Target (ATP-binding protein): MTDADGQRDESGSGPVSIGRMTLYPEPESVARARRWFRKFLDPYDLSCSLDDCVLMISELVTNAILYGEAEDEWRVRVEWWRVNEALRVDVHNPGFPAHVRMRQPTADEAHGRGLCLVNELSDSWSAGPSPFGGTVVSFLVDGAWKS

Starting nanobody: QVQLQESGGGLVQAGGSLRLSCAASGGTSSIFEMAWFRQAPGKAREFAAGIDTIESYTDYEDSVKGRFTISRDNAKNTMYLQMNSLKPEDTAVYYCAAIVPGEAGRMSDAKSYDYWGKGTQVTVSS

Here is the predicted structure of the unmutated complex.
Amino acid sequence: MTDADGQRDESGSGPVSIGRMTLYPEPESVARARRWFRKFLDPYDLSCSLDDCVLMISELVTNAILYGEAEDEWRVRVEWWRVNEALRVDVHNPGFPAHVRMRQPTADEAHGRGLCLVNELSDSWSAGPSPFGGTVVSFLVDGAWKS
Amino acid sequence: QVQLQESGGGLVQAGGSLRLSCAASGGTSSIFEMAWFRQAPGKAREFAAGIDTIESYTDYEDSVKGRFTISRDNAKNTMYLQMNSLKPEDTAVYYCAAIVPGEAGRMSDAKSYDYWGKGTQVTVSS
């Protein structure tokens, strides 16, 4: 029967990692994240606004720097994925304590965390515990890829 | 692997000018930032100037601002350092360096650089 193993194989074909970067939690890193993301995405033929994605990354990195705790040296981690026709970007903030389940945030949560651009420009966004410690905030842009 | 080759060093009188070049080869599409560092005799290697390969954002060590200009020719994969109004304290071996992306770093921090050239001597006489 072809589908039992094929279904597991299809399940294993989930999000495709495109790239990642880590950043020191300092103001200069916002501009570095912007420049690096543009360069990483340069080979791709996007249907979405790269400028909007860069603005959202800038907001998420800025938020991580402002609200992260700096007791020990830590890094902001940014990862981006192809999820079917969507682009997903994950911003991990290990300096921000989290015991938050992954969920769709409310408009009040976006305002209170300074994430208004992400709320306005993404097709969806969420926050939750990061596997690297702290919080991950993610945004998704549907129909991002021309292929 | 990325390879970096400096050229353009030499002897010049104070007040003069030199232009350094750093030609990059071998996987150059992976280079996101490049810089010039310099090491004077008996001193630690220090940042002089840096440039990114995307938006041409530049940064300079304070003692060279206004005198040195960093630039890049993307078609040639070559970075330049135009050094004007040279002073004897600019005497150093000048090193080209490049960052490939991924890990946290600072343009002015030598530890952030993955690839280095062999250096070119600049000597400024009084």
């Amino acid at each position: 029967m072809t589908d039992a193993d094929g279904q597991r194989d299809e399940s294993g074909s989930g999000p495709v990692s495109i790239g990642r970067m880590t950043l020191y939690p300092e103001p200069e890193s916002v501009a570095r994240a912007r420049r690096w993301f543009r360069k990483f995405l340069d080979p791709y033929d996007l249907s979405c606004s790269l400028d909007d994605c860069v603005l959202m990354i800038s907001e998420l990195v800025t938020n991580a720097i402002l609200y992260g705790e700096a007791e020990d040296e830590w890094r902001v981690r940014v990862e981006w994925w192809r999820v079917n026709e969507a682009l997903r970007v994950d911003v991990h903030n290990p300096g921000f304590p989290a015991h938050v389940r992954m969920r769709q945030p409310t408009a009040d949560e976006a305002h209170g965390r300074g994430l208004c651009l992400v709320n306005e420009l993404s097709d969806s966004w969420s926050a939750g515990p990061s596997p690297f410690g702290g919080t991950v905030v993610s945004f998704l842009v549907d129909g991002a890829w021309k292929s | 692997q990325v390879q970096l080759q400096e050229s353009g060093g030499g002897l010049v009188q104070a007040g003069g000018s030199l232009r350094l070049s750093c030609a990059a080869s071998g996987g150059t599409s992976s280079i996101f930032e490049m810089a010039w560092f310099r090491q004077a005799p008996g001193k630690a290697r220090e940042f002089a100037a840096g440039i990114d390969t995307i938006e041409s954002y530049t940064d300079y060590e304070d003692s060279v601002k206004g005198r040195f200009t960093i630039s890049r020719d993307n078609a040639k994969n070559t970075m330049y350092l135009q050094m004007n109004s040279l002073k004897p304290e600019d005497t150093a071996v000048y090193y080209c360096a490049a960052i490939v992306p991924g890990e946290a770093g600072r343009m002015s921090d030598a530890k952030s650089y993955d690839y280095w050239g062999k250096g070119t001597q600049v000597t400024v006489s009084s």

The site comprised a helical face of the target (R32, R35, W36, K39 and F40), a neighboring strand (T22 and L23) and the loop residues Y24, E26 and R75. The nanobody contacted it through all three CDRs. Residues are numbered sequentially along each chain, and those not marked as the target's belong to the nanobody. All structures and binding effects described here were computed, and none was measured experimentally. Each design was made from, and compared with, the best sequence up to that point (the parent sequence).

## Design 1

The predicted effect of F32Q with I99E on binding was strongly unfavorable. In the parent sequence, F32 (CDR1) lay against target W36, K39 and F40, and I99 (CDR3) against target W36. The variant could not be placed reliably, plausibly because polar side chains suited this aromatic patch poorly.

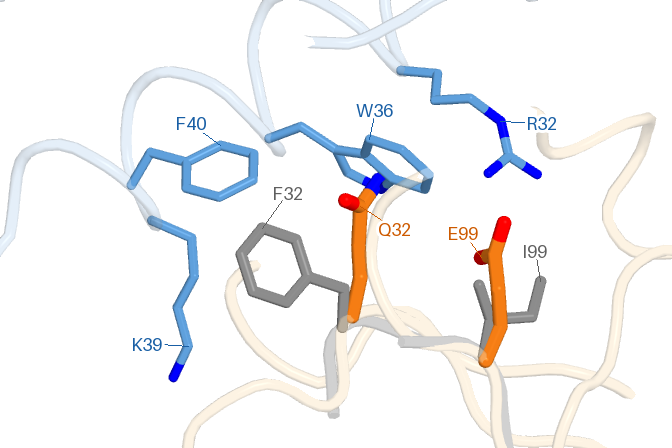
F32Q and I99E overlaid on the parent pose near target W36, K39 and F40, with old side chains gray, new ones orange and target residues blue. Dashes in these pictures mark polar contacts in a single prediction; only those that persist from model to model count as bonds in the text.

## Design 2

The F32L/R106W variant was predicted to bind far worse than the parent sequence, and its position was uncertain. Leucine removed the aromatic ring at position 32, while tryptophan removed the charge with which R106 (CDR3), resting on target Y24, had paired with target E26. Either loss could have been responsible.

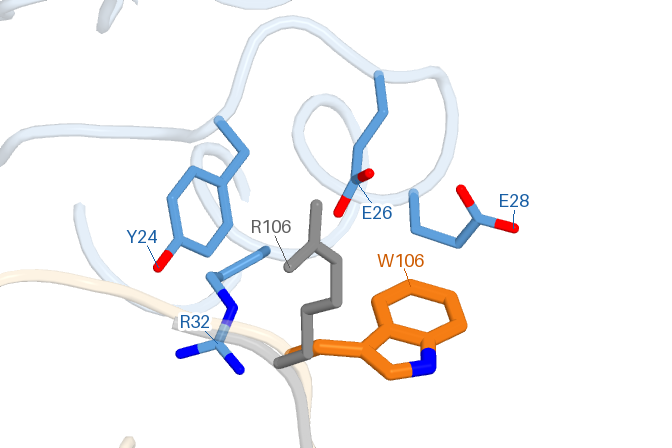
R106W overlaid on the parent pose near target Y24 and E26.

## Design 3

With E55D and G105Q, predicted affinity increased. The shorter acid at position 55 (CDR2) stayed against target R35 and formed a salt bridge with it instead of with target R38. Q105 (CDR3) packed against target W36, whereas glycine had made a backbone hydrogen bond to target R32. Nearby, G102 and A104 lost their backbone-to-backbone bonds with target T22, and the A104 backbone gained a bond to target Y24. Either the new pairing or the added packing may have helped, and both substitutions were carried forward.

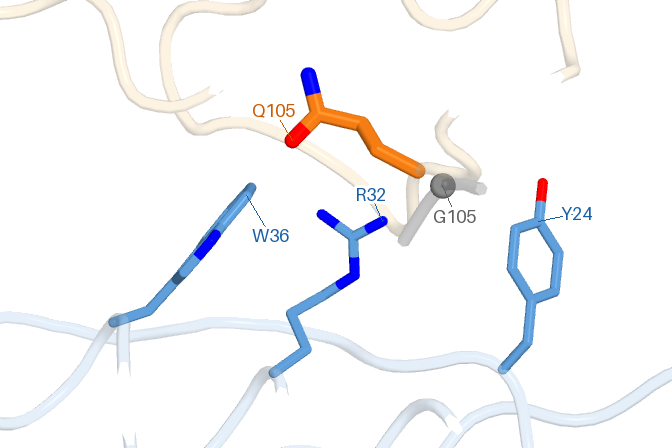
G105Q beside target Y24, R32 and W36.

## Design 4

E33D with Y57G had a strongly unfavorable predicted effect, leaving no dependable binding mode. E33 (CDR1) had formed salt bridges with target R32 and R35 and touched target W36, while Y57 (CDR2) had lain against target R35. Aspartate may have been too short to reach both arginines, and glycine offered no side chain for packing.

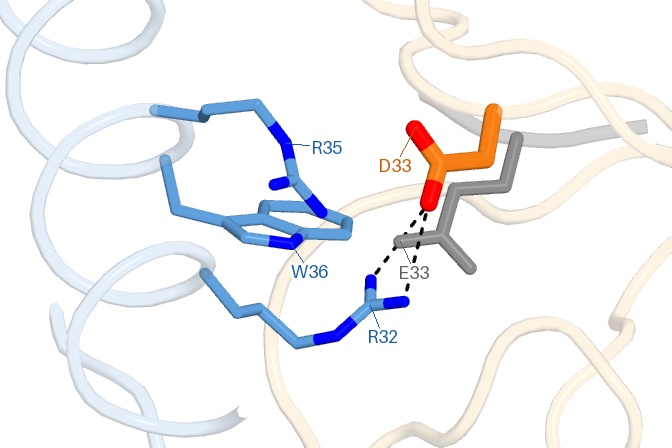
E33D beside target R32, R35 and W36.

## Design 5

Against the parent sequence, the modelled binding of D52F/Y57D was judged worse. F52 (CDR2) still touched target R35 but could not keep the salt bridge of D52, and D57 formed one instead. E33 lost its contacts with target R35 and W36, although E103 gained a hydrogen bond to target T22. Acids around this arginine thus appeared not to be interchangeable.

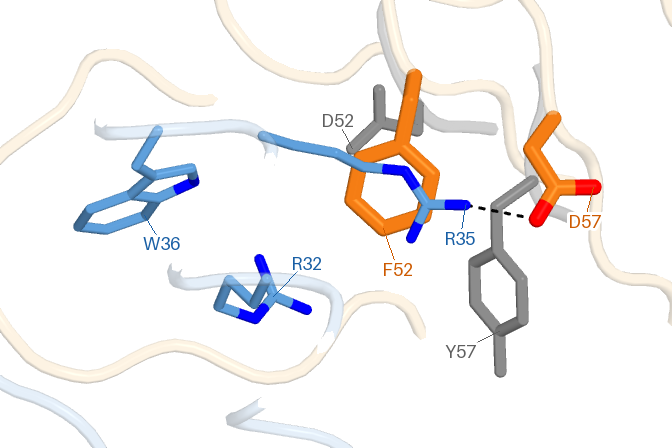
D52F and Y57D beside target R32, R35 and W36.

## Design 6

Predicted affinity fell sharply with D55M and P101R, and no reliable complex was obtained. Methionine could not replace the salt bridge from D55 to target R35. Arginine put a long, charged side chain where the compact ring of P101 (CDR3) had met target W36 and F40, probably a poor match for that surface.

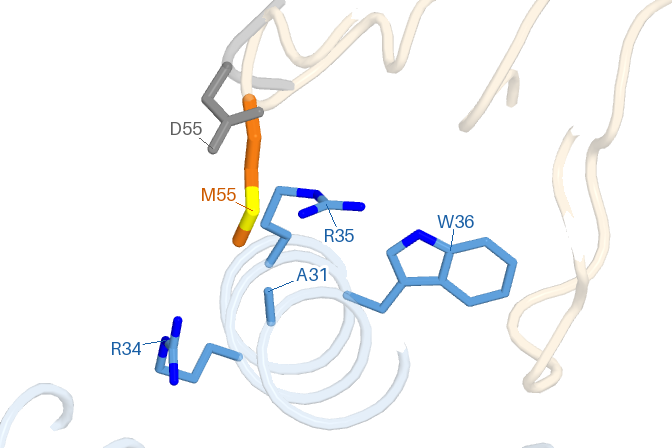
D55M overlaid on the parent pose near target R34, R35 and W36.

## Design 7

The computed effect of I54M with R106S was strongly unfavorable, and the interface was undefined. I54 (CDR2) had packed against target R35 and K39. Methionine kept its hydrophobicity but not its branching, while serine had neither the reach nor the charge of R106 to engage target Y24 and E26.

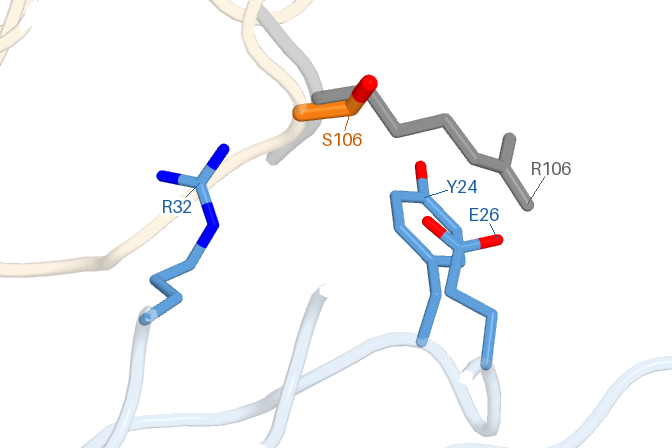
R106S overlaid on the parent pose near target Y24, E26 and R32.

## Design 8

The F32L/I54V variant was predicted to bind far worse than the parent sequence. V54 retained contact with target R35 and K39, but L32 touched only target W36, losing target K39 and F40. E33 and I99 also ceased to pack against target W36, and A104 lost its hydrogen bond to target Y24. The pattern suggested that leucine covered the aromatic patch inadequately.

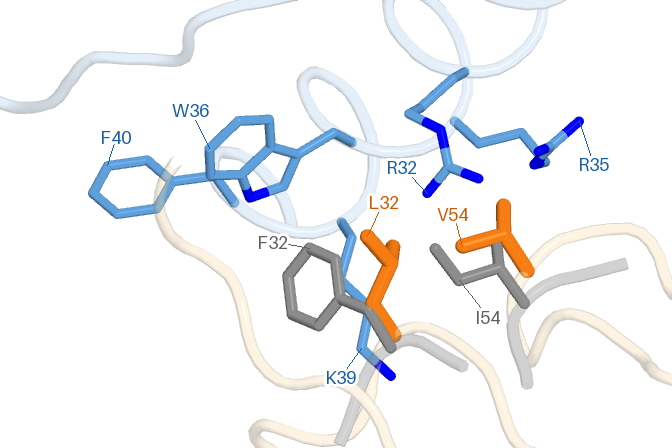
F32L and I54V beside target R35, W36, K39 and F40.

## Design 9

With D52N and R106T, expected affinity decreased steeply, and the nanobody could not be positioned with confidence. Each substitution neutralized a salt-bridging residue: D52 had paired with target R35, and R106 with target E26. Polarity without charge was apparently insufficient at one or both positions.

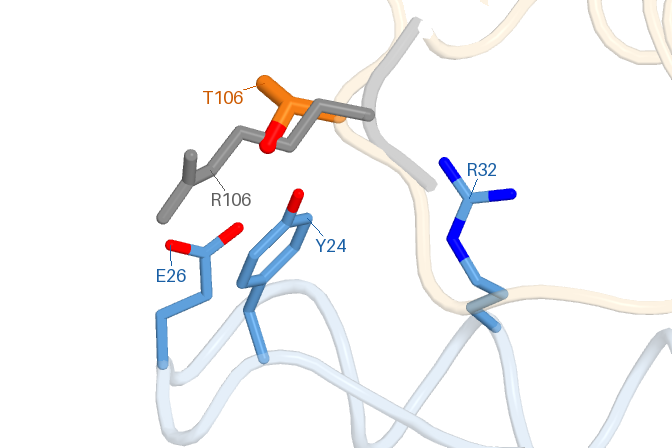
R106T overlaid on the parent pose near target Y24, E26 and R32.

## Design 10

D52Q with A104L was predicted to be highly unfavorable and gave no trustworthy pose. Glutamine removed the charge facing target R35. A104 (CDR3) had nestled against target T22, L23 and Y24, with backbone hydrogen bonds to the first and last, a close approach that leucine may have obstructed.

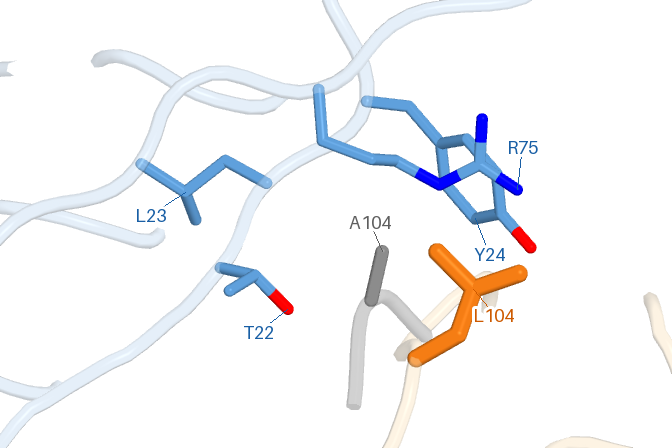
A104L overlaid on the parent pose near target T22, L23, Y24 and R75.

## Design 11

Compared with the parent sequence, D55G/A104F was judged far worse in modelled binding, with no clear placement. Glycine gave up the packing and charge that D55 had presented to target R35. Phenylalanine may have been too bulky to let the CDR3 backbone approach target T22 and Y24.

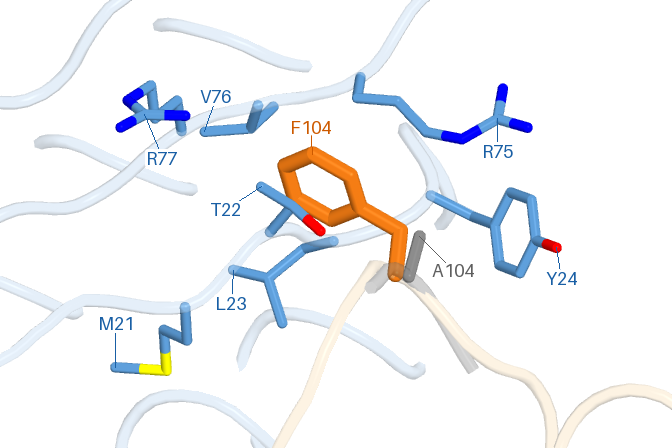
A104F overlaid on the parent pose near target T22, L23, Y24 and R75.

## Design 12

Predicted affinity dropped markedly with D52E and T53H, and the binding mode was unresolved. Glutamate preserved the charge of D52 but may have been too long for the same pairing with target R35. Alternatively, histidine may have crowded the spot where T53 (CDR2) had only grazed target K39.

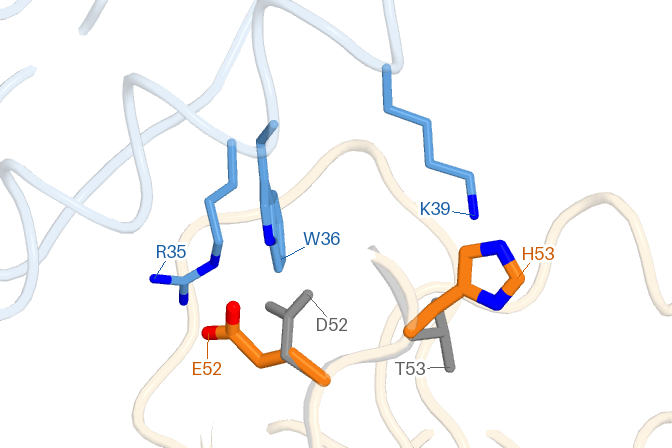
D52E and T53H overlaid on the parent pose near target R35, W36 and K39.

## Design 13

The predicted effect of Y57G with A104D was strongly unfavorable, and no reliable pose emerged. The tyrosine ring was again removed from target R35. Aspartate brought extra bulk and a charge, costly to shield from water, into the close contact with target T22, L23 and Y24.

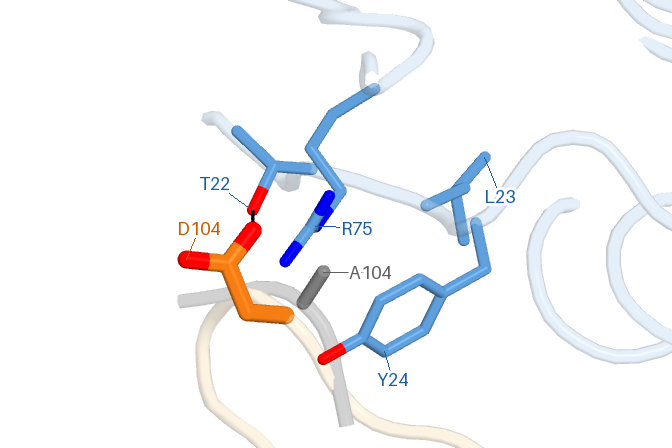
A104D beside target T22, L23, Y24 and R75.

## Design 14

The I54V/S56D variant was predicted to bind better than the parent sequence. Valine packed against target R35 and K39 as isoleucine had, and position 56 (CDR2) made no consistent contact before or after. The contacts did not explain the gain, although an added acid may have complemented the basic helix from a distance. Both substitutions were retained, and the tolerance of V54 here pointed to F32L as the likelier liability in design 8.

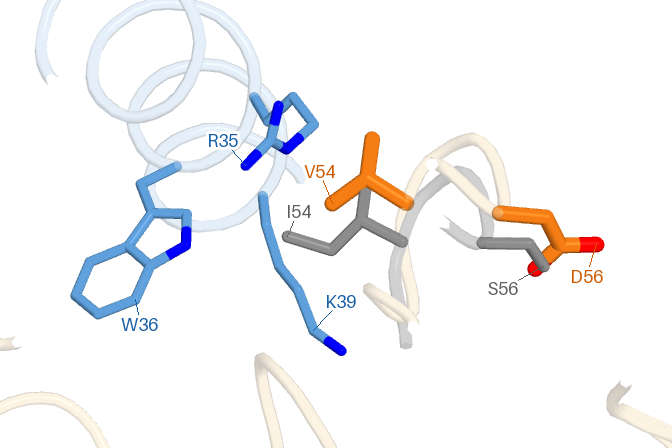
I54V and S56D near target R35, W36 and K39.

## Design 15

With I99A and P101G, computed affinity decreased greatly. Neither smaller residue stayed in contact, so packing against target W36 and F40 was lost, and glycine may also have loosened CDR3. E33 lost its bonds to target R35 and W36, and A104 its bond to target Y24. New bonds from E103 to target R20 and T22 evidently did not compensate.

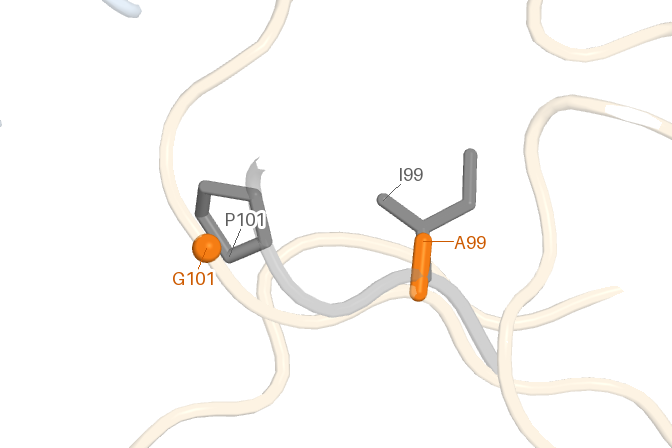
I99A and P101G, with the parent nanobody overlaid on the new pose and no target residue close enough to show.

## Design 16

D52N with A104V had a strongly unfavorable predicted effect and left the interface uncertain. Asparagine again removed the charge paired with target R35. In this parent sequence, A104 lay against target L23, Y24 and R75, where even the modest branching of valine may have been too much.

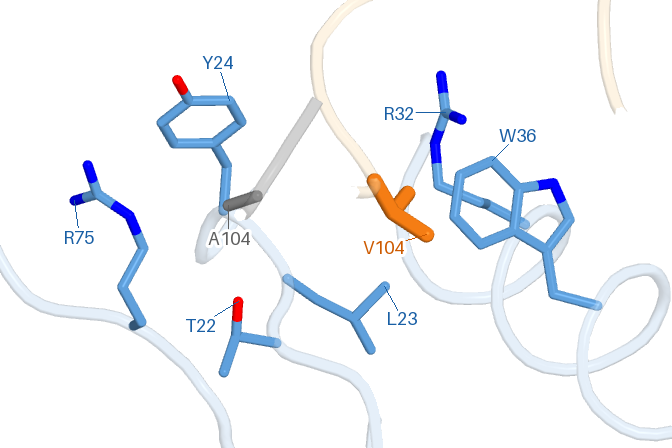
A104V overlaid on the parent pose near target T22, L23, Y24 and R75.

## Design 17

The modelled binding of K111E/D114T was judged better than that of the parent sequence, and both substitutions were kept. Neither CDR3 position touched the target consistently before or after, so direct contacts offered no explanation. A change in loop conformation or the more negative net charge may have contributed.

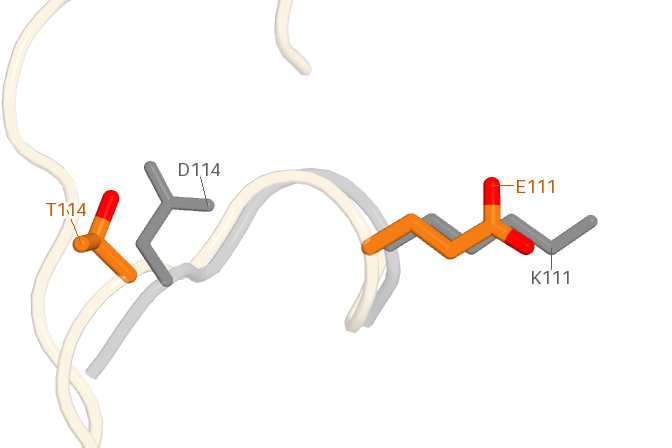
K111E and D114T, with no target residue close enough to show.

## Best design and requirements of the site

Design 17 was the best overall, with a confidently modelled interface and far better predicted binding than the starting nanobody. It carried I54V, E55D, S56D, G105Q, K111E and D114T.

Final nanobody: QVQLQESGGGLVQAGGSLRLSCAASGGTSSIFEMAWFRQAPGKAREFAAGIDTVDDYTDYEDSVKGRFTISRDNAKNTMYLQMNSLKPEDTAVYYCAAIVPGEAQRMSDAESYTYWGKGTQVTVSS

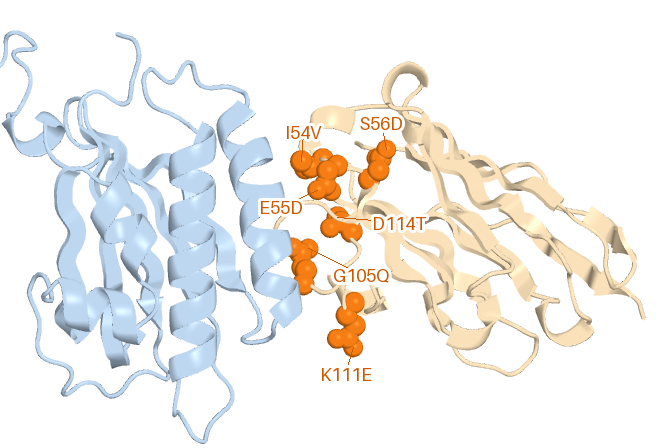
The final complex, with the target pale blue, the nanobody pale orange and side chains that differ from the start shown as orange spheres.

Because substitutions were made in pairs, preferences at single positions remained inferences. The predictions favored nonpolar cover for target W36 and F40, supplied by an aromatic F32, with I99 and P101 alongside. They favored acids facing the basic helix, with E33 paired to target R32 and D52 to target R35. V54, D55 and Y57 also packed against target R35, although the D55 salt bridge was absent from the final model. Target K39 was met by F32 and V54 and by hydrogen bonds from T53 and the I31 backbone.

At the other end of the site, the predictions favored a small A104, whose backbone bonded to target T22 and Y24, and a long, positive R106 against target Y24 and E26. Between the two regions, Q105 made a backbone hydrogen bond to target R32. Predicted binding suffered in every design that enlarged A104, replaced D52 or R106, or shrank or made polar the side chains covering the aromatic patch, so the predictions favored avoiding those changes.